The target was a CZB domain-containing protein from Sulfurimonas sp.

Target sequence, possibly a single domain of the protein: MATSMKVELALFKTDAYSSIFELKESYVYNDHTSCNIGKWYISEGAEYFGHTNAYKNIGEIHKKIHSSITGNLYFIKNDLAFKSENIDSIVQNFKEMEDAADNMFKQLDNIVKEF

Starting binder: MSEIKKLIEEFKEDEDVVLVVIYGLNQEIKLRKVKYKKEDSEGAAKLAMKLIELLDEKKDILIIVVPKNAKDLSEDELEKLVKKRIKKYEKKLQ

Folding the sequences together gives this model.
Amino acid sequence: MATSMKVELALFKTDAYSSIFELKESYVYNDHTSCNIGKWYISEGAEYFGHTNAYKNIGEIHKKIHSSITGNLYFIKNDLAFKSENIDSIVQNFKEMEDAADNMFKQLDNIVKEF
Amino acid sequence: MSEIKKLIEEFKEDEDVVLVVIYGLNQEIKLRKVKYKKEDSEGAAKLAMKLIELLDEKKDILIIVVPKNAKDLSEDELEKLVKKRIKKYEKKLQ
Repeated sequence: MATSMKVELALFKTDAYSSIFELKESYVYNDHTSCNIGKWYISEGAEYFGHTNAYKNIGEIHKKIHSSITGNLYFIKNDLAFKSENIDSIVQNFKEMEDAADNMFKQLDNIVKEF
Repeated sequence: MSEIKKLIEEFKEDEDVVLVVIYGLNQEIKLRKVKYKKEDSEGAAKLAMKLIELLDEKKDILIIVVPKNAKDLSEDELEKLVKKRIKKYEKKLQ
């Protein structure tokens, strides 16, 4: 169950990087509640792990993962992703996503330990 | 891996494209994208190189940039190059 969500997080990250290089919109820019992790969070995640501190932390962290890269959609839609002046902003967005994802991997490990 | 071959074909067709291959480590992710942007190829390569630096210590994503001068290689040689870099990366994880 939690291992499955670690796979979904890895898939999300890969799709976020692919989106910027493909210059294509992606589900990664949708609200965090609509992705597979968001669906798990309100269903099996809540049922099995809703009492844990790790579960409570995951909600905010998952939202942060999505919000960190939202600015990339602007660059994609306006064909600005490869302009020199925007590259550092894109890298910073991914750095914030990576930091939040690292925390989420830790919480997914903790959720197994608390159960 | 058939997606890598398709991306290489797209790379070879366009003179000003930078091939960027993104590989996830959960063994089920093999996504790879050729970027064709005549005016954007230098910017795309620069972005990819900075993201490679960001991801240097990460174990779940590999980004490969194939330089423009690699277009002298055949499609089979390019596929072998990309696969070799992926295998080298996978060995480091063992």

All structures and binding outcomes here were predicted by computation, and none was measured experimentally.

## Trial 1

For the K37->V/A44->Y/I61->Y variant, the predicted strength of binding shrank. On the binder's third strand, I61 had rested against target K13 and Y17. Tyrosine kept K13, reached T14 and hydrogen-bonded to the backbone of A10, but left Y17. Binder V37, in a loop, gained target L23, and Y44, on the second helix, added target F21. Meanwhile, binder D40 lost target F82, and binder K58 lost its salt bridge to target E98. The larger rings may have made their new contacts at the expense of existing ones.

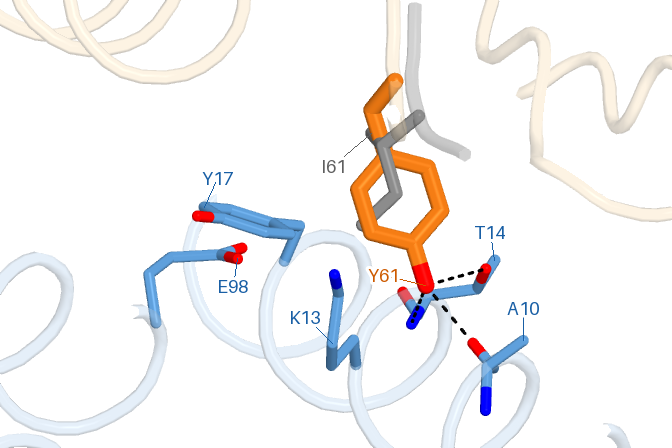
I61->Y near target A10, K13, T14 and Y17, with the old side chain gray, the new one orange and target residues blue. These views use one predicted model apiece and draw its polar contacts as dashes; a bond that most other predictions lack is treated as absent in the text.

## Trial 2

The model of D40->E/M49->E appeared to leave binding unaffected. Both positions lay on the binder's second helix, where residue 49 had no lasting target contact before or after. At position 40, glutamate gave up packing against target F82 and stayed near the negative charge of target D79, so lengthening the acid did not remove that potential repulsion.

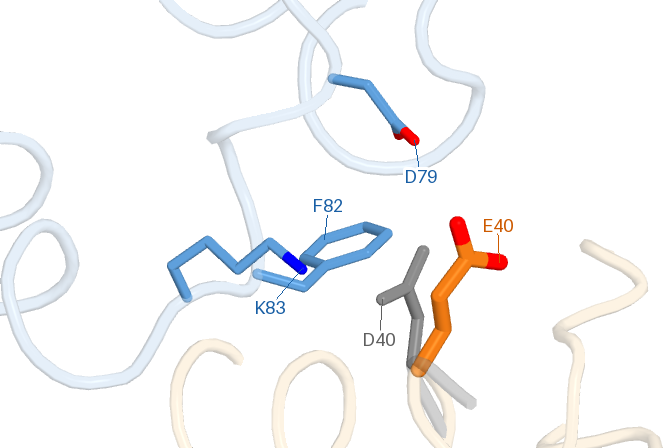
D40->E beside target D79, F82 and K83.

## Trial 3

Here I29->E/L31->Y/L54->Q kept predicted binding steady. Binder loop positions 29 and 31 remained off the interface. On the second helix, L54 had leaned against target F94 and K95. Glutamine retained K95 and traded F94 for a hydrogen bond to the backbone of target V91, which perhaps made up for the lost hydrophobic contact.

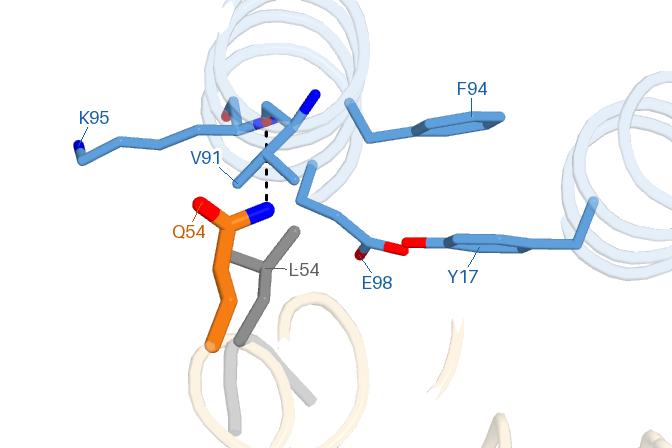
L54->Q among target V91, F94 and K95.

## Trial 4

With V20->R/L47->M/I61->V, the computed affinity fell. V20, on the binder's first strand, had touched the ring of target F21, whereas arginine found no stable partner. On the second helix, M47 also left F21, reaching target I20 while keeping F82, I87 and I90. Binder V61 preserved the contacts with target K13 and Y17. Removing two nonpolar partners from F21 was a plausible cause, although no substitution was tested alone.

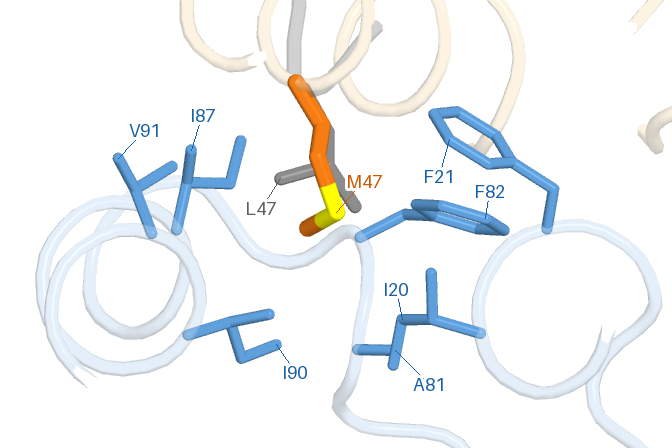
L47->M among target I20, F21, F82, I87 and I90.

## Trial 5

When G24->H/N26->Y was modeled, binding appeared essentially unchanged. Binder G24, on the first strand, had only grazed target T14, and loop residue N26 had grazed target V7 and L11. Neither new ring settled against the target. The salt bridge from binder K50 to target D88 also disappeared without an evident net cost.

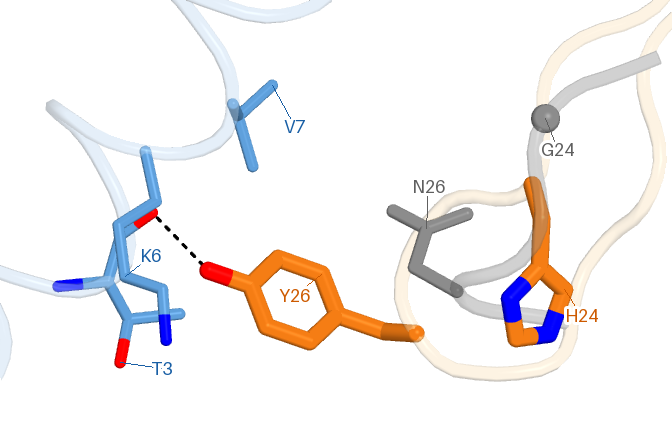
G24->H/N26->Y near target T3, K6 and V7, with the old binder laid onto the new pose.

## Trial 6

Here I29->L/R32->H held the expected affinity level. Binder loop position 29 again made no regular contact. On the second strand, histidine settled against target S18 and E22, where arginine had lacked a consistent partner. Touching more of this polar patch was evidently not enough to improve the design.

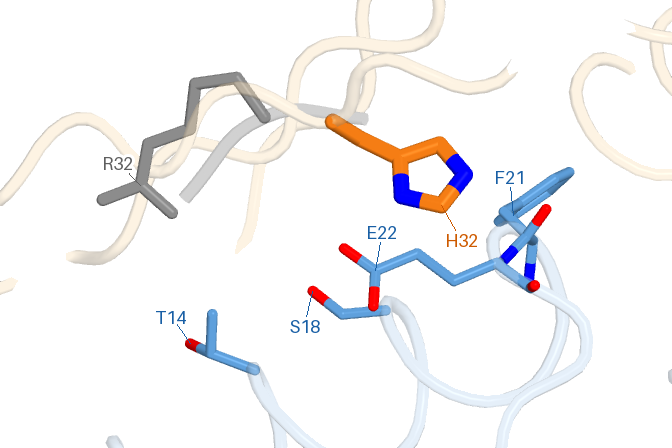
R32->H beside target S18 and E22.

## Trial 7

For the L19->F/I22->V/K58->R variant, the predicted strength of binding persisted. On the binder's first strand, position 19 stayed clear of the target, while the shorter V22 exchanged target Y17 and S18 for T14. In the loop after the second helix, arginine kept lysine's salt bridges to target E98 and D102 and added D99. Its broad charged group suited this acidic cluster, but the changed packing at position 22 may have offset any benefit.

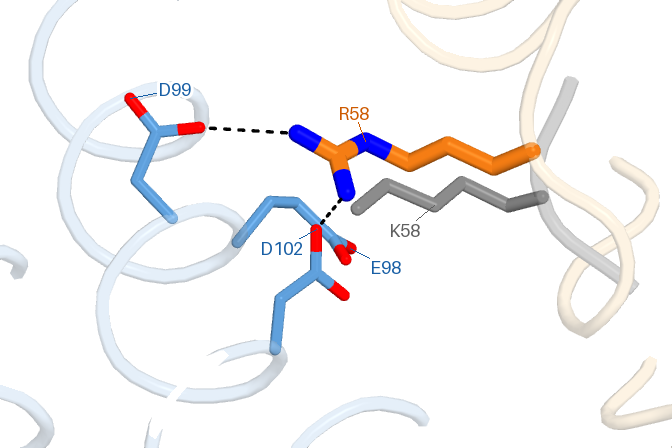
K58->R facing target E98, D99 and D102.

## Trial 8

Modeling V20->I/K46->Q/L47->V suggested little effect on binding. Binder I20 still met target F21, and Q46, on the second helix, met target I87 as lysine had. The smaller V47 lost target I90 but held F21, F82 and I87, and binder R32 gained a hydrogen bond to target S18. Unlike in trial 4, positions 20 and 47 both stayed on F21, which may explain the tolerance.

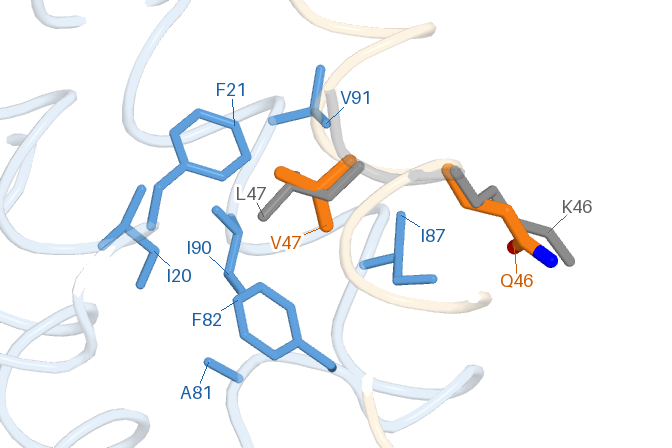
K46->Q/L47->V among target F21, F82, I87 and I90.

## Trial 9

Here V20->Y/K37->W/I61->Y lowered predicted binding. Binder Y20 lost valine's contact with target F21, and W37 found no partner where lysine had brushed target D79. Binder Y61 kept target K13 and Y17, adding packing and a backbone hydrogen bond at T14. As in trial 4, a large residue at position 20 left F21, but Y61 had also featured in the setback of trial 1, so either could have contributed. The starting design remained the current lead.

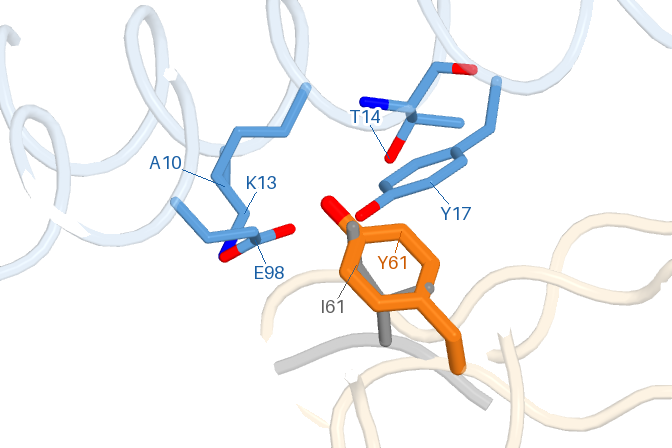
I61->Y beside target K13, T14 and Y17.

## Trial 10

For the G43->N/I63->M variant, the computed strength of binding grew. G43, on the binder's second helix, had only skimmed target F82 and I87. Asparagine packed against both and against S84, and its amide hydrogen-bonded to the backbone of F82. On the third strand, flexible M63 lay against target Y17 and F21, where isoleucine had scarcely reached Y17. Binder L54 also gained target E98, and binder D60 gained target F105.

Both substitutions turned marginal contacts into fuller ones, so either could have supplied the gain. Both were carried forward in the current lead.

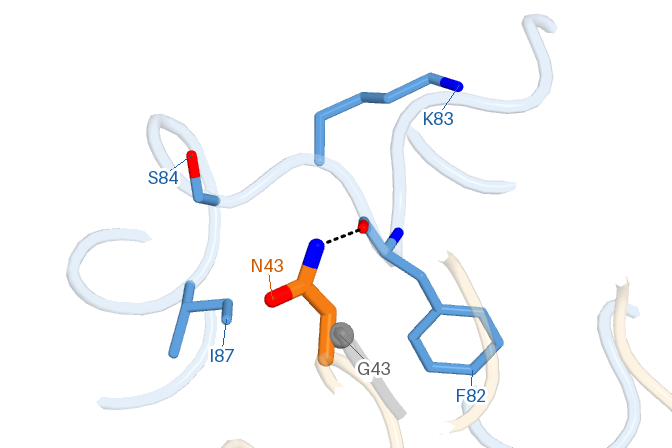
G43->N beside target F82, S84 and I87.

## Trial 11

The model of I4->L/D40->E/K50->M appeared to bind the target more strongly. Binder E40 remained near target D79, but this time kept F82 and formed a salt bridge with K83. Along the same helix, M50 gave up lysine's salt bridge to target D88 while keeping I87 and V91, a nonpolar pair suited to methionine. Position 4, on the first helix, stayed off the interface, and binder Y36 gained target L23.

D40->E had brought no gain in trial 2, so its new surroundings or the accompanying substitutions may have mattered. All three joined the current lead.

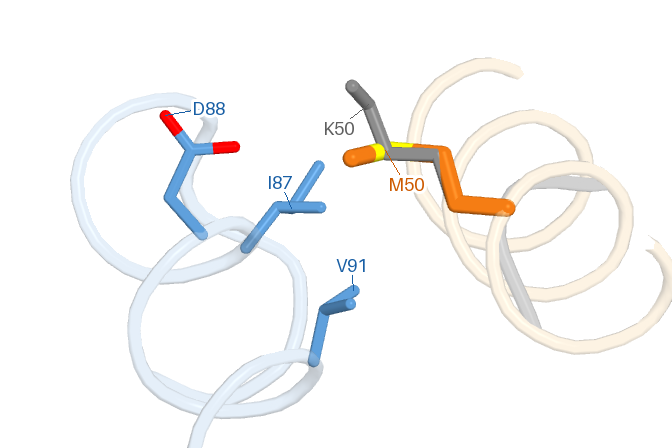
K50->M beside target I87, D88 and V91.

## Trial 12

Here K30->R/E40->Q/L47->V reduced the expected affinity. Binder loop residue R30 reproduced lysine's packing against target T14 and its salt bridge to D15. Neutral Q40 lost the salt bridge to target K83 and only brushed F82, while V47 again fell short of target I90. Because valine had been tolerated in trial 8, the loss at position 40 seemed the likelier cause, though it was not isolated.

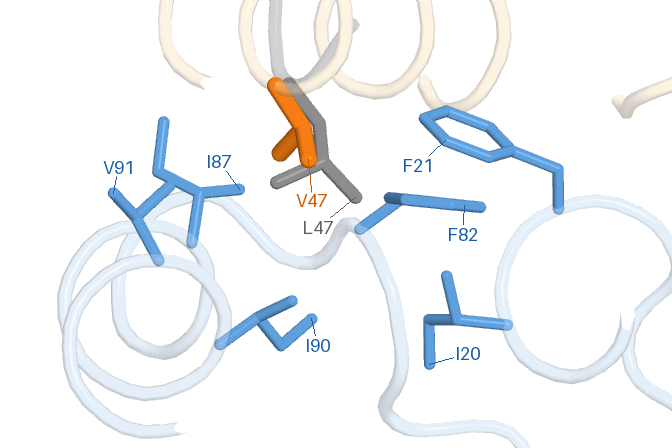
L47->V among target F21, F82, I87 and I90.

## Trial 13

With L25->Y/K30->L, the predicted strength of binding held. Both positions sat in a binder loop. Y25 kept target A10 and added V7, while L30 kept target T14 but could not form a salt bridge with D15. The extra packing may have balanced the lost charge pair, or neither mattered much. The current lead was retained.

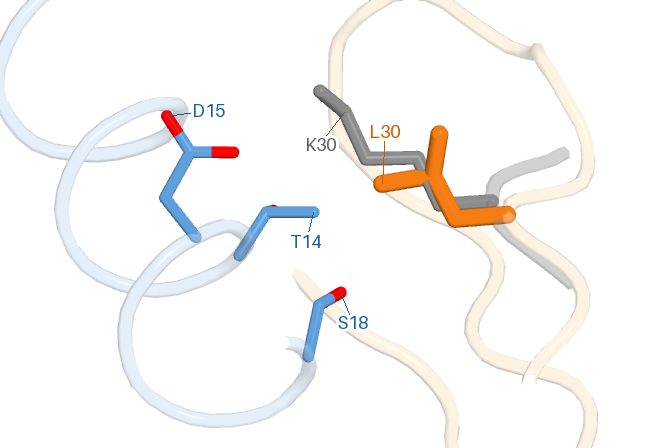
K30->L near target T14, D15 and S18.

## Trial 14

Once modeled, N26->W/N43->R/K46->H appeared to impair binding. Binder R43 still touched target F82 but lost the backbone hydrogen bond and the packing against S84 and I87, suggesting that arginine was too long for this niche. Binder H46 made fuller contact with target I87, whereas W26 left target L11 and merely grazed V7. Salt bridges from binder K30 and R32 to target D15 and E22 also vanished, so the losses extended beyond position 43.

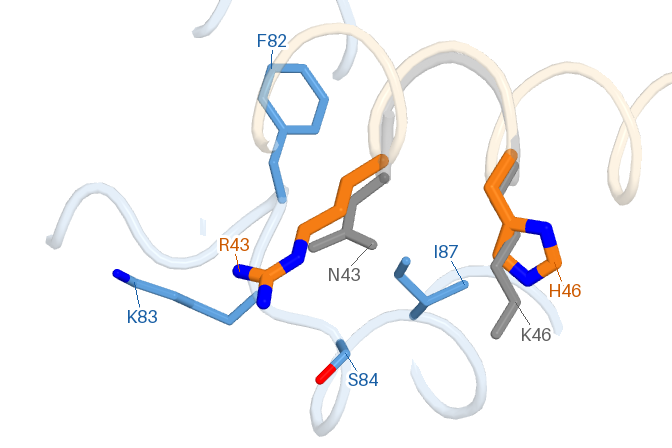
N43->R/K46->H near target F82, S84 and I87.

## Trial 15

Here M1->S/L93->V raised predicted binding. Position 1 lay at the binder's amino terminus and position 93 on its fourth helix. Neither engaged the target before or after, so the contacts did not explain the gain. Both substitutions entered the current lead.

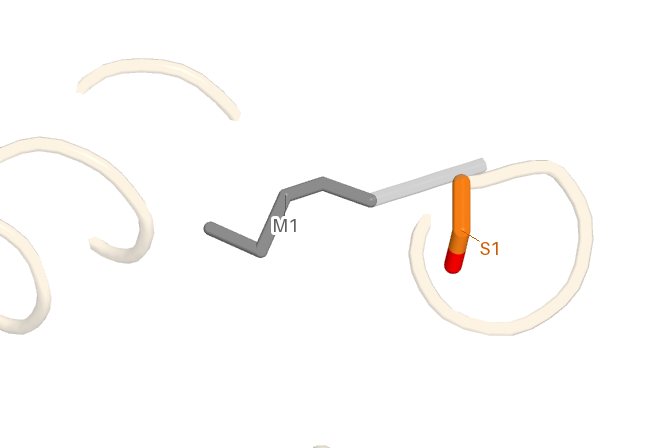
M1->S, with no target residue close enough to be drawn.

## Trial 16

For the I29->E/A48->G/I52->A variant, the computed affinity increased. On the binder's second helix, glycine retained only a trace of alanine's contact with target F21. Positions 29 and 52 stayed off the interface, and binder L25 lost target A10. These contacts offered no explanation, although smaller side chains might have let the helix settle differently. All three substitutions were carried forward.

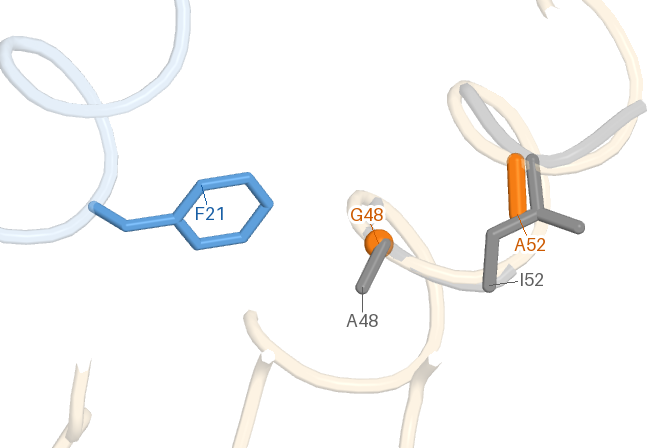
A48->G/I52->A shown with target F21.

## Trial 17

In the model, N43->G/L54->F appeared to weaken binding. Returning binder position 43 to glycine removed the hydrogen bond to target F82 and most of the surrounding packing. Binder F54 kept target K95 and E98 but lost F94 despite its larger size. The salt bridge from binder E40 to target K83 was among other losses. The result fitted a useful role for N43, though phenylalanine may have shared the blame.

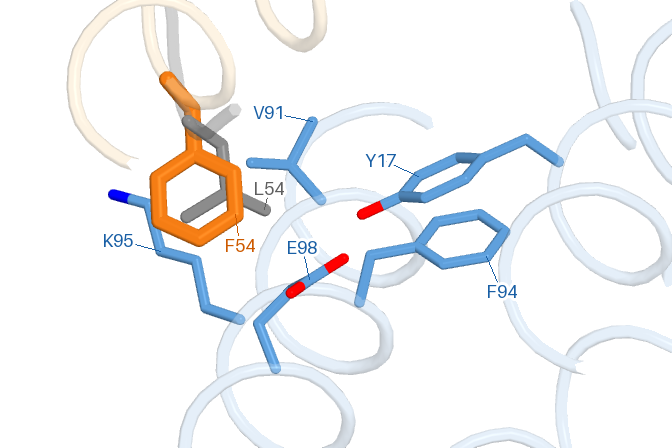
L54->F among target F94, K95 and E98.

## Trial 18

Here V20->I/I22->F/I61->E sharply lowered predicted binding. Binder I20 kept target F21, as in trial 8, while F22 kept target Y17 but lost S18. Glutamate at binder position 61 abandoned target K13 and Y17 and brought a negative charge close to E98. Binder Q27, K30 and R32 also lost contacts with target L11, D15 and S18, respectively. Replacing hydrophobic packing with charge repulsion probably hurt, and the bulk of F22 may have added to the damage.

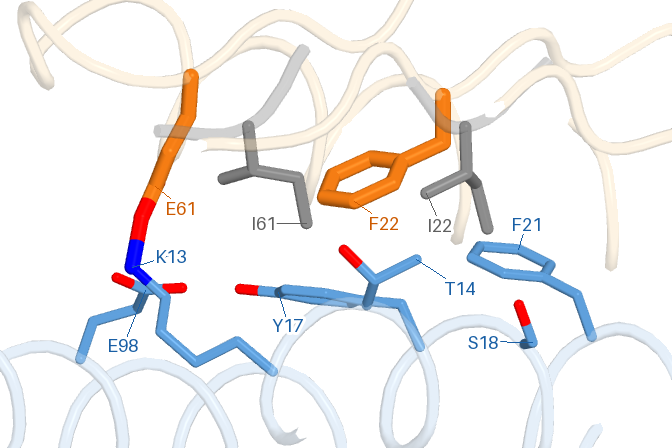
I22->F/I61->E near target K13, Y17, S18 and E98.

## The final design and what the target favored

The best design was the lead from trial 16, which carried M1->S/I4->L/I29->E/D40->E/G43->N/A48->G/K50->M/I52->A/I63->M/L93->V. It was predicted to bind far better than the start, with a confidently modeled interface.

Final binder: SSELKKLIEEFKEDEDVVLVVIYGLNQEEKLRKVKYKKEESENAAKLGMMLAELLDEKKDILMIVVPKNAKDLSEDELEKLVKKRIKKYEKKVQ

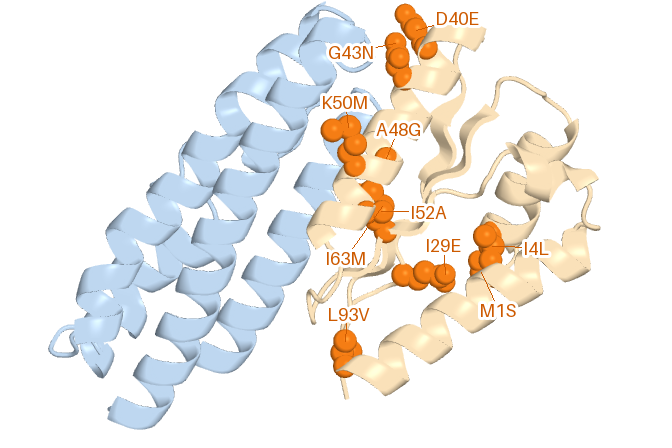
The final complex, with the target pale blue, the binder pale orange and side chains that differ from the start as orange spheres.

The predictions favored nonpolar side chains over target Y17, F21, F82, I87, V91 and F94. The binder supplied V20, I22, I61 and M63 from its strands, and L47, M50, L51, L54 and L55 from its second helix. Around this core, the favored designs placed a compact amide at binder position 43 against the backbone of target F82, acids at 40 and 60 beside target K83 and K13, and a positive charge at 58 beside target E98 and D102.

Since substitutions always came in groups, the lessons for single positions remained inferences. Binder position 54 tolerated glutamine, and several changes between positions 24 and 32 made little difference. The predictions disfavored variants with arginine or tyrosine at 20, those that gave up N43 or the charge of E40, and every variant that replaced I61, most of all the one that put an acid near target E98.